Mutations in a minibinder against a YHS domain-containing protein

A tryptophan on a helix, with a loop tyrosine and a group of arginines nearby, marks the site studied here on a YHS domain-containing protein from Alphaproteobacteria. All structures and binding outcomes below come from computation, not experiment.

Target sequence: MCDILPRKARAMLHRRHMITLTLAALAAPAKAQPYLAEGGVALRGYDPVAYFTHAEPRRGDPAISAQWGGATWHFTDIASRDSFLAAPDRFAPQYGGYCAWAAAQNYLAPVDPTQWQIVDGRLYLNASARIQRRWQRDIPGHIRRADANWADLRP

Starting binder, 73 residues: QSARARRIRGSRAARRFVRRIKAKVEGLPPADRREMLRALRRLQALVETDEDIEDFEFLMTFMIEQRARRAAQ

Predicted complex (target, then binder):
């Protein structure tokens, strides 16, 4: 299967000539907010919906997938994929899938998908069990700081 | 904050951590190097246990590699 972008589309991505387009409002569709991905796969292949429906981390099946946020997401079943696609921002982890504690420190760090917590209906991930415990010492404070940092910190 | 945490922050392991990170940032553009050294000082001040040193070295290494990749683009 060949999905390589045509040469013309790649040339449009070269920004040397962007000054001719004050159509900065030339809405390249708002580039979907990139999520941390390894080999193109978000959340190391864990199902983002399972945290909400089963209160536990679950690896998704690569055969049950969707493209969203610049990454491929895997799901444990079709119902979870359908739920995600109906409302991705409800289930996708905060801070682009980067570590919540690190984001509060104004840094990007990877996550361990088993170090998770849902707070006020939002999924937060952390880099390790020890980092998760640090985060838990002041969850509202870390969320407040990470929220304030995120606009400038996001890749 | 505790006397134990202060001892760990001054330990051989903590000094080795700082030395290793300083070496890793030498290849970064000057602005990135300055920012990573500031992050190093902040994370070092948060060390309370020997295990924090391991975690923070992992985090710093990721951050430095991310900056290096961007600089190469």
């Amino acid at each position: 299967m060949c999905d390589i972008l045509p040469r013309k589309a790649r040339a449009m991505l070269h920004r040397r000539h962007m000054i001719t387009l004050t159509l900065a409002a030339l809405a390249a569709p708002a580039k979907a907010q990139p999520y941390l991905a390894e080999g193109g796969v978000a959340l190391r292949g864990y199902d983002p919906v399972a945290y909400f429906t089963h209160a536990e981390p679950r690896r998704g099946d690569p055969a049950i997938s969707a493209q969203w946020g610049g990454a491929t997401w895997h799901f444990t079943d079709i119902a979870s994929r359908d739920s995600f696609l109906a409302a991705p921002d409800r289930f996708a982890p905060q801070y682009g899938g980067y570590c919540a504690w690190a984001a509060a420190q104004n840094y990007l760090a990877p996550v361990d998908p088993t170090q998770w917590q849902i707070v006020d209906g939002r999924l937060y991930l952390n880099a390790s069990a020890r980092i998760q415990r640090r985060w838990q010492r002041d969850i509202p404070g870390h969320i407040r700081r990470a929220d304030a940092n995120w606009a400038d910190l996001r890749p | 904050q505790s006397a134990r945490a202060r001892r760990i922050r001054g330990s051989r392991a903590a000094r080795r951590f700082v030395r290793r990170i300083k070496a890793k940032v030498e290849g970064l553009p000057p602005a990135d190097r300055r920012e990573m050294l500031r992050a190093l000082r902040r994370l070092q001040a948060l060390v309370e246990t020997d295990e924090d040193i391991e975690d923070f070295e992992f985090l710093m290494t990721f951050m430095i590699e991310q900056r290096a990749r961007r600089a190469a683009q």

Initially, binder L43, L46, F56 and L59 surround that tryptophan, target W101. Binder F58, F62 and M63 lie along the target's Y107–P110 loop, while binder E48, D52 and D55 form salt bridges among target R130, R134 and R137. All mutations are in the binder, and each variant is compared with the template, the best design so far.

The first variant combines D50→Y and M63→D, and predicted affinity decreases sharply. In the template, binder D50 has no steady contact and M63 rests against target Y107. The variant cannot be placed reliably, so neither mutation can be singled out.

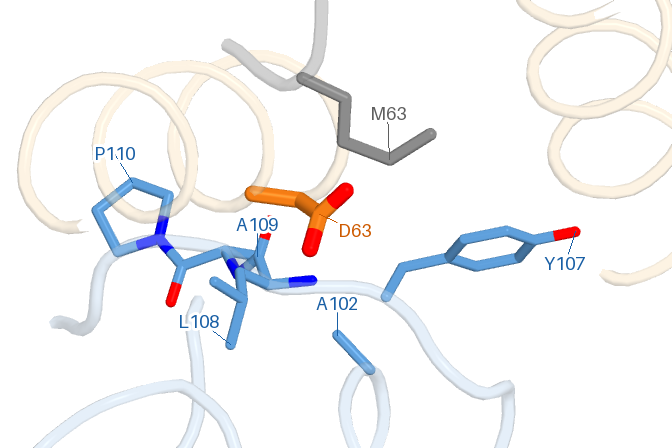
M63→D laid onto the earlier pose near target Y107–P110, with the old side chain gray, the new one orange and target residues blue. These views use one predicted model apiece and draw its polar contacts as dashes; the text goes by what most predictions agree on, which may be fewer bonds.

With E35→Y, E54→G and M63→D, predicted affinity increases. Binder Y35 reaches target N106 and L153, hydrogen-bonding to the former, where E35 had no steady contact. G54 gives up only a marginal contact with target R130. Binder D63 trades methionine's contact with target Y107 for a hydrogen bond to the L108 backbone, a natural partner for a carboxylate. Credit cannot be divided, but aspartate is evidently acceptable here, which casts suspicion on D50→Y in the previous variant. All three mutations enter the template.

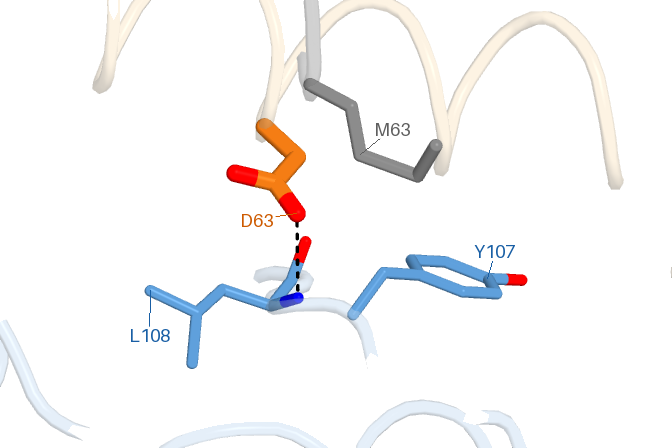
M63→D beside target Y107 and L108.

R67→H alone brings a large predicted loss. Binder R67 only grazes target L153, and the histidine variant has no dependable pose. So faint a contact does not explain the result.

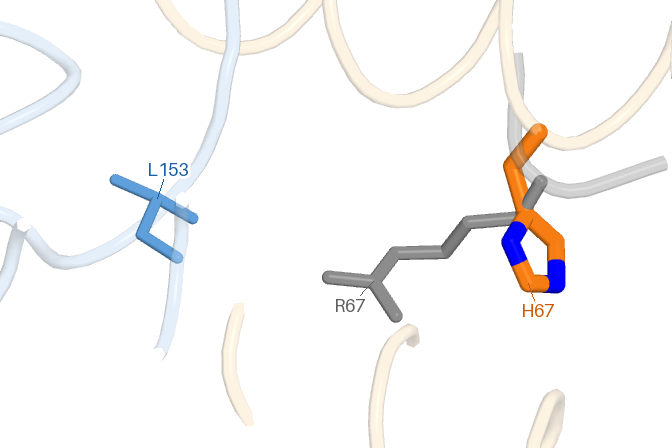
R67→H laid onto the earlier pose near target L153.

The variant with R42→E, F56→Y and F58→Y is predicted to bind far worse, and its placement is uncertain. Binder R42 donates a hydrogen bond to the target Q105 backbone, while F56 and F58 meet target W101 and P110, respectively. The charge reversal or the added hydroxyls at nonpolar contacts could be responsible.

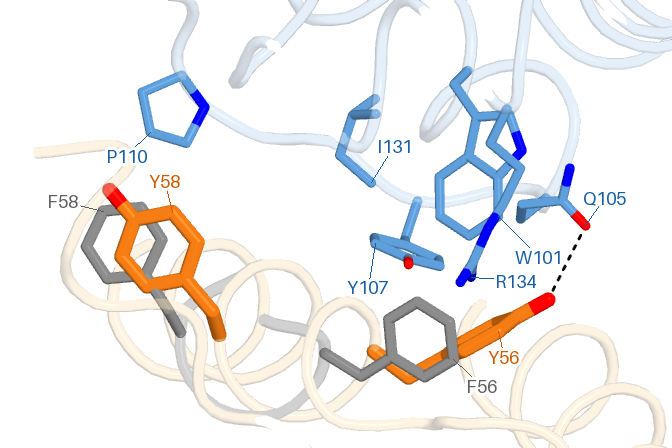
F56→Y and F58→Y among target W101, Q105, Y107, P110, I131 and R134.

After E51→A and D52→S, the modelled interaction gets much weaker, with no trustworthy pose. Binder E51 lies against target R130, and D52 pairs with target R134. Removing two acids opposite these arginines plausibly costs electrostatic attraction.

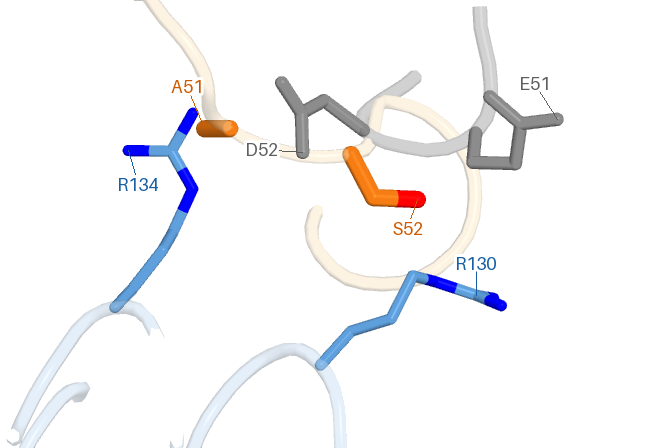
E51→A and D52→S laid onto the earlier pose near target R130 and R134.

Combining R42→K, Q66→I and R70→Y leaves the design far behind in the prediction. Besides binder R42's backbone bond, the mutations affect Q66's hydrogen bond to target Y98 and R70's slight contact with target P155. The binder's position becomes uncertain, and the cause is unresolved.

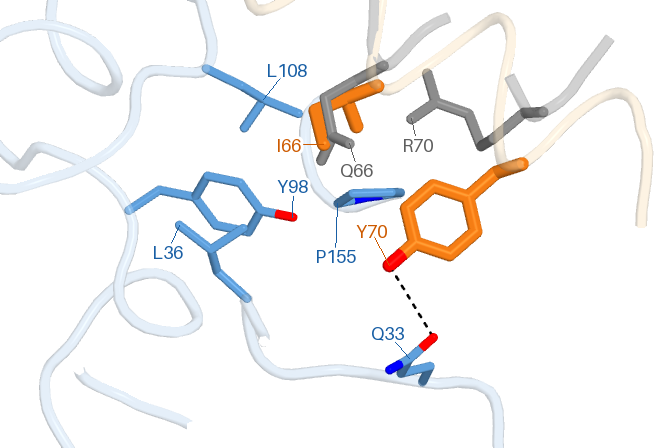
Q66→I and R70→Y near target Q33, L36, Y98, L108 and P155.

R42→S leaves predicted affinity about the same, and the template is retained. Serine loses the hydrogen bond to target Q105 and makes no steady contact in its place. That bond therefore seems dispensable, and its loss alone is unlikely to explain the earlier variants at this position.

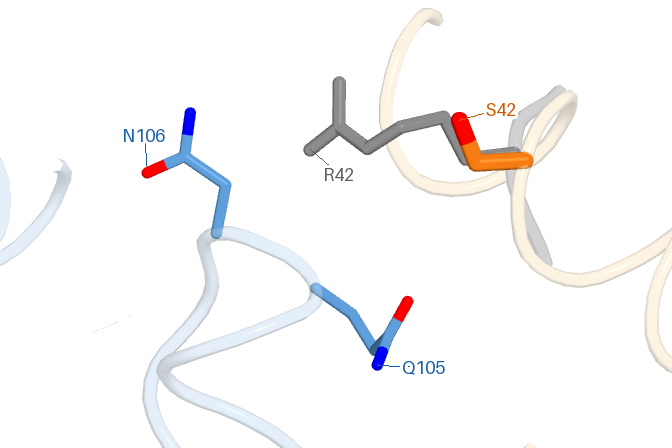
R42→S near target Q105 and N106.

Together, R42→M, F62→L and R67→Y give a large predicted loss and no reliable pose. In this template, binder F62 spans target L36, Y98 and L108–P110, a surface that leucine might cover less well. However, replacing binder R67 was already costly on its own, so the contributions remain unclear.

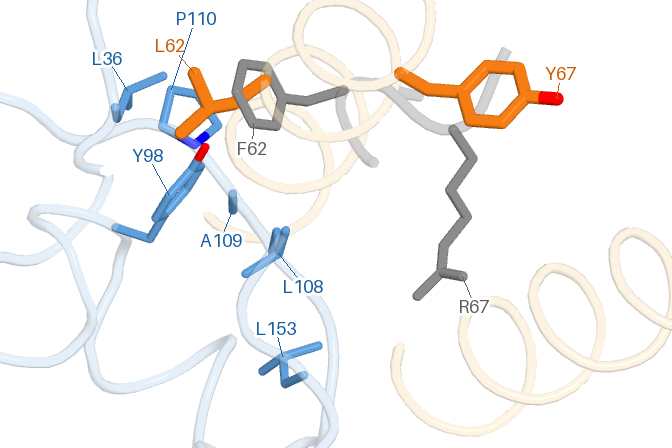
F62→L and R67→Y laid onto the earlier pose near target L36, Y98, L108–P110 and L153.

The pair L46→K and Q66→A comes out ahead in the prediction. Binder L46 touched target W101 and Q105 and made a backbone hydrogen bond to R134; K46 keeps only the Q105 contact. Binder A66 gives up the hydrogen bond to target Y98 and just brushes P110. These losses do not explain the gain, though the binder appears to settle differently: its F62 now meets target P110, V111 and A127, and its E51 forms salt bridges with target R134 and R137. Both mutations are carried forward.

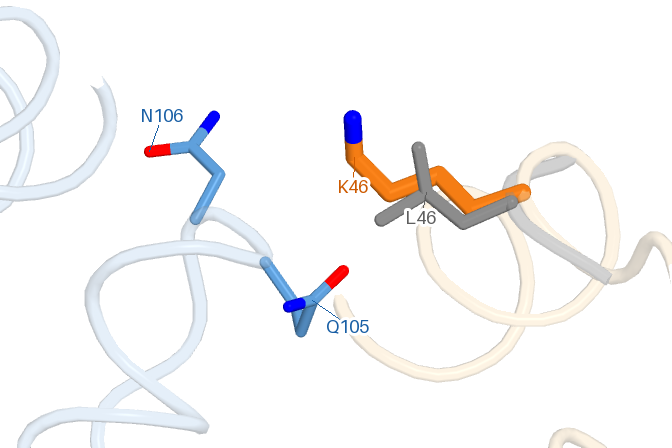
L46→K near target Q105 and N106, with the old binder laid onto the new pose.

With D63→L, predicted affinity decreases steeply. Binder D63 now hydrogen-bonds to target Y107 and touches P110, whereas the leucine variant has no clear placement. Leucine is similar in size but cannot accept that bond, suggesting that a polar contact matters in this arrangement.

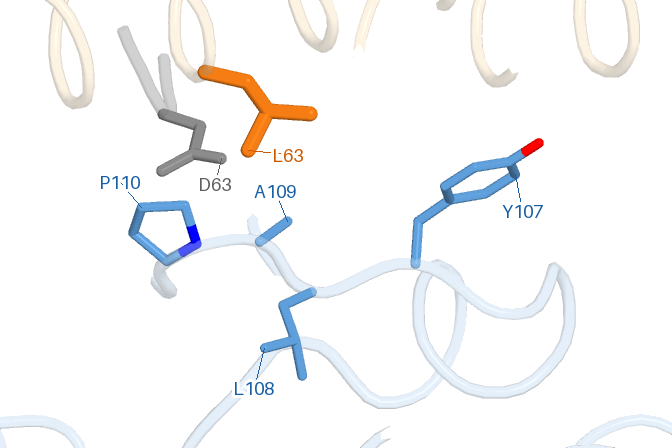
D63→L beside target Y107–P110.

E51→I, F56→L and F62→M make the modelled interaction much weaker. Binder I51 loses the salt bridges to target R134 and R137. Binder L56 keeps target W101 but loses Q105, and M62 moves from target P110, V111 and A127 to S128. New contacts elsewhere, including binder F58 with target R130, apparently do not compensate. The lost charge pairing is a plausible cause, but it is not isolated.

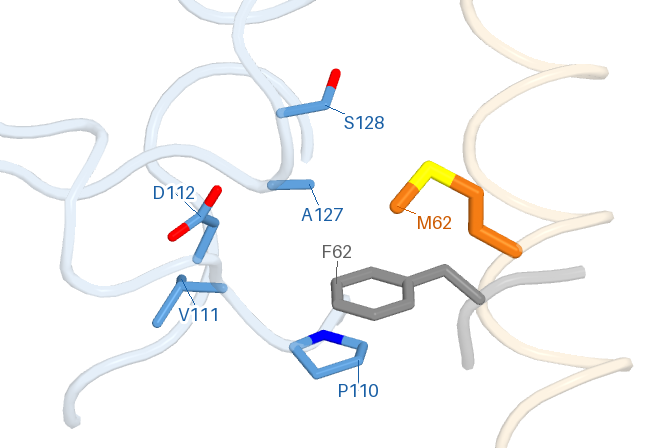
F62→M near target P110, V111, D112, A127 and S128.

A variant carrying Y35→I, D63→I and R70→M is predicted to bind much worse and cannot be positioned with confidence. Binder Y35 and D63 both contact target Y107 in the template, while R70 has no steady partner. Isoleucine removes the hydrogen-bond acceptor at binder position 63, as leucine did, although the other mutations may contribute.

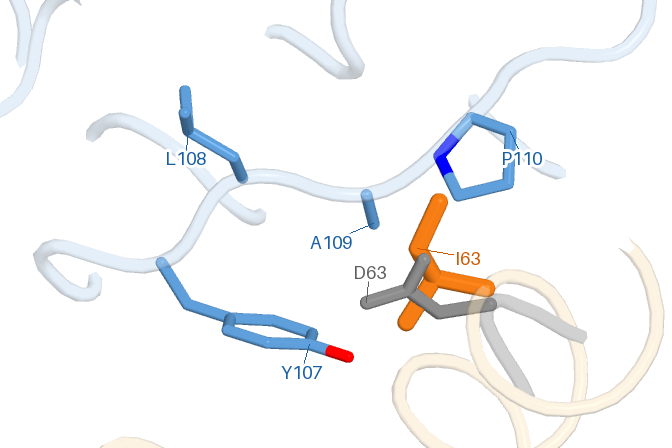
D63→I laid onto the earlier pose beside target Y107–P110.

F62→L, this time alone, produces a predicted gain and joins the template. Leucine keeps target P110 while releasing V111 and A127, and binder E51 gains a salt bridge to target R130. The smaller side chain may let the helix sit better against the arginines. Its earlier appearance in a losing variant involved other mutations and a different template.

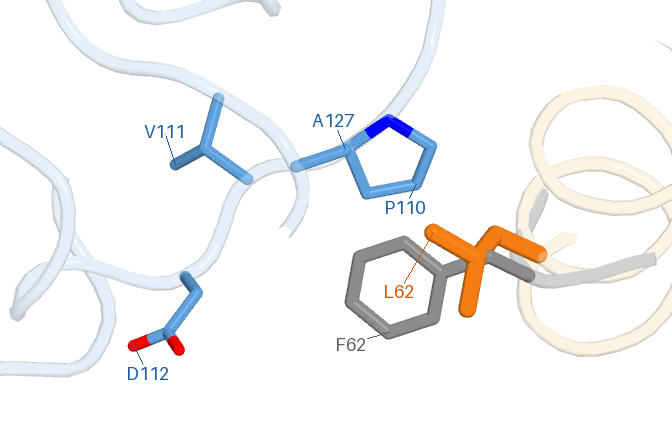
F62→L near target P110, V111, D112 and A127.

For L62→M with R69→F, predicted affinity decreases greatly. Methionine again leaves target P110 for S128, and binder F69 cannot keep R69's salt bridge to target E38. Binder E51 also loses its bridge to target R130, despite some new contacts elsewhere. Either mutation could account for the decline.

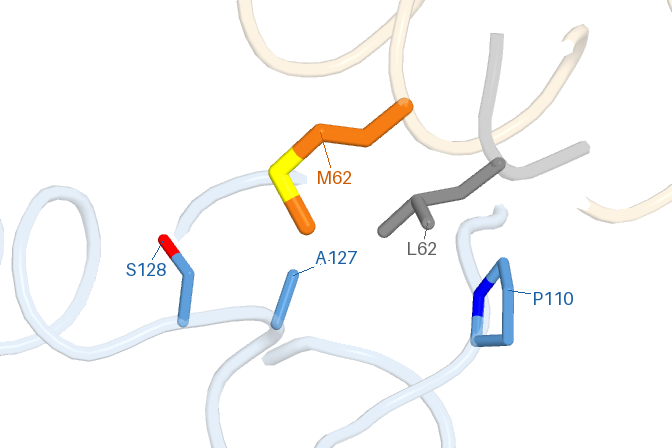
L62→M near target P110, A127 and S128.

The combination L43→R, K46→H and E51→Q falls far behind in the prediction. Binder R43 retains the contact with target Y107 and adds a hydrogen bond to the Q105 backbone, but binder H46 loses its contact with Q105. Binder Q51 still touches target R134, yet the salt bridges to R130, R134 and R137 disappear. Glutamine preserves glutamate's shape, so the missing charge is a likely contributor.

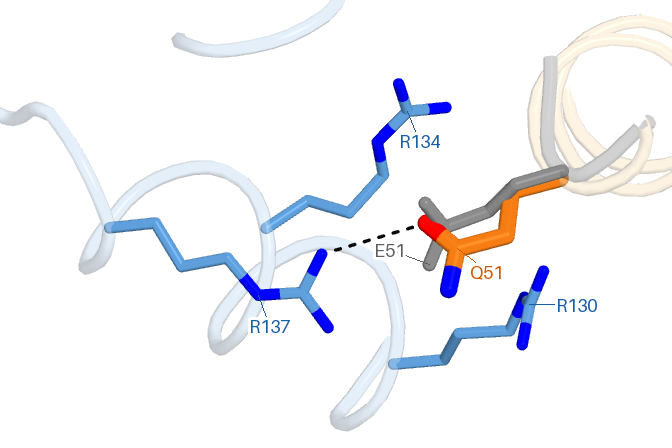
E51→Q facing target R130, R134 and R137.

E51→L by itself causes a large predicted loss, leaving no dependable pose. A nonpolar side chain replaces an acid paired with target R130, R134 and R137. This isolates the position and agrees with the alanine, isoleucine and glutamine variants, supporting a need for negative charge.

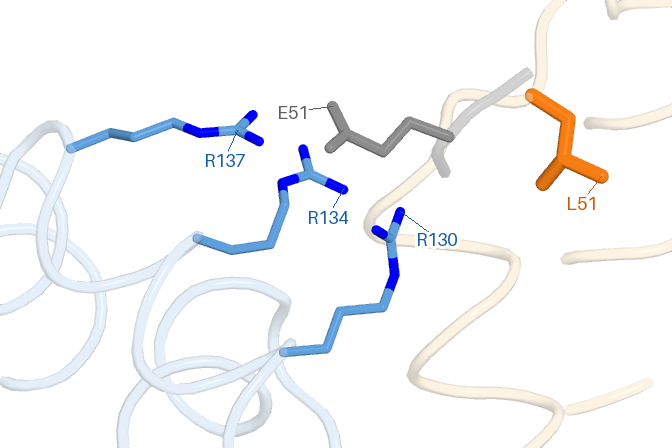
E51→L laid onto the earlier pose near target R130, R134 and R137.

The best design overall carries E35→Y, L46→K, E54→G, F62→L, M63→D and Q66→A. It is predicted to bind far better than the starting design, and its interface is modelled with confidence.

Final sequence: QSARARRIRGSRAARRFVRRIKAKVEGLPPADRRYMLRALRRLQAKVETDEDIGDFEFLMTLDIEARARRAAQ

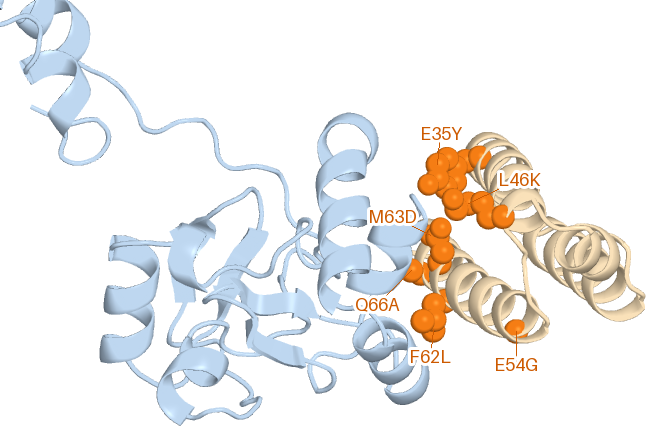
The final complex, with the target pale blue, the binder pale orange and side chains that differ from the start as orange spheres.

The predictions favor a binder whose fourth helix sets acids beside a nonpolar core. Target R130, R134 and R137 call for glutamate at binder position 51, supported by D52 and D55. Binder F56, F58 and L59 together cover target W101, I131 and their neighbours, while A39, L43 and M60 meet target Y107, although none of these is tested alone. Along the target loop, leucine at binder position 62 is preferred to phenylalanine against P110, and position 63 suits an aspartate that hydrogen-bonds to Y107. Binder R69 adds a salt bridge to target E38, and position 42 tolerates serine. The predictions argue against neutralizing binder E51, making D63 hydrophobic or replacing R67 with histidine and, less conclusively, against methionine at position 62.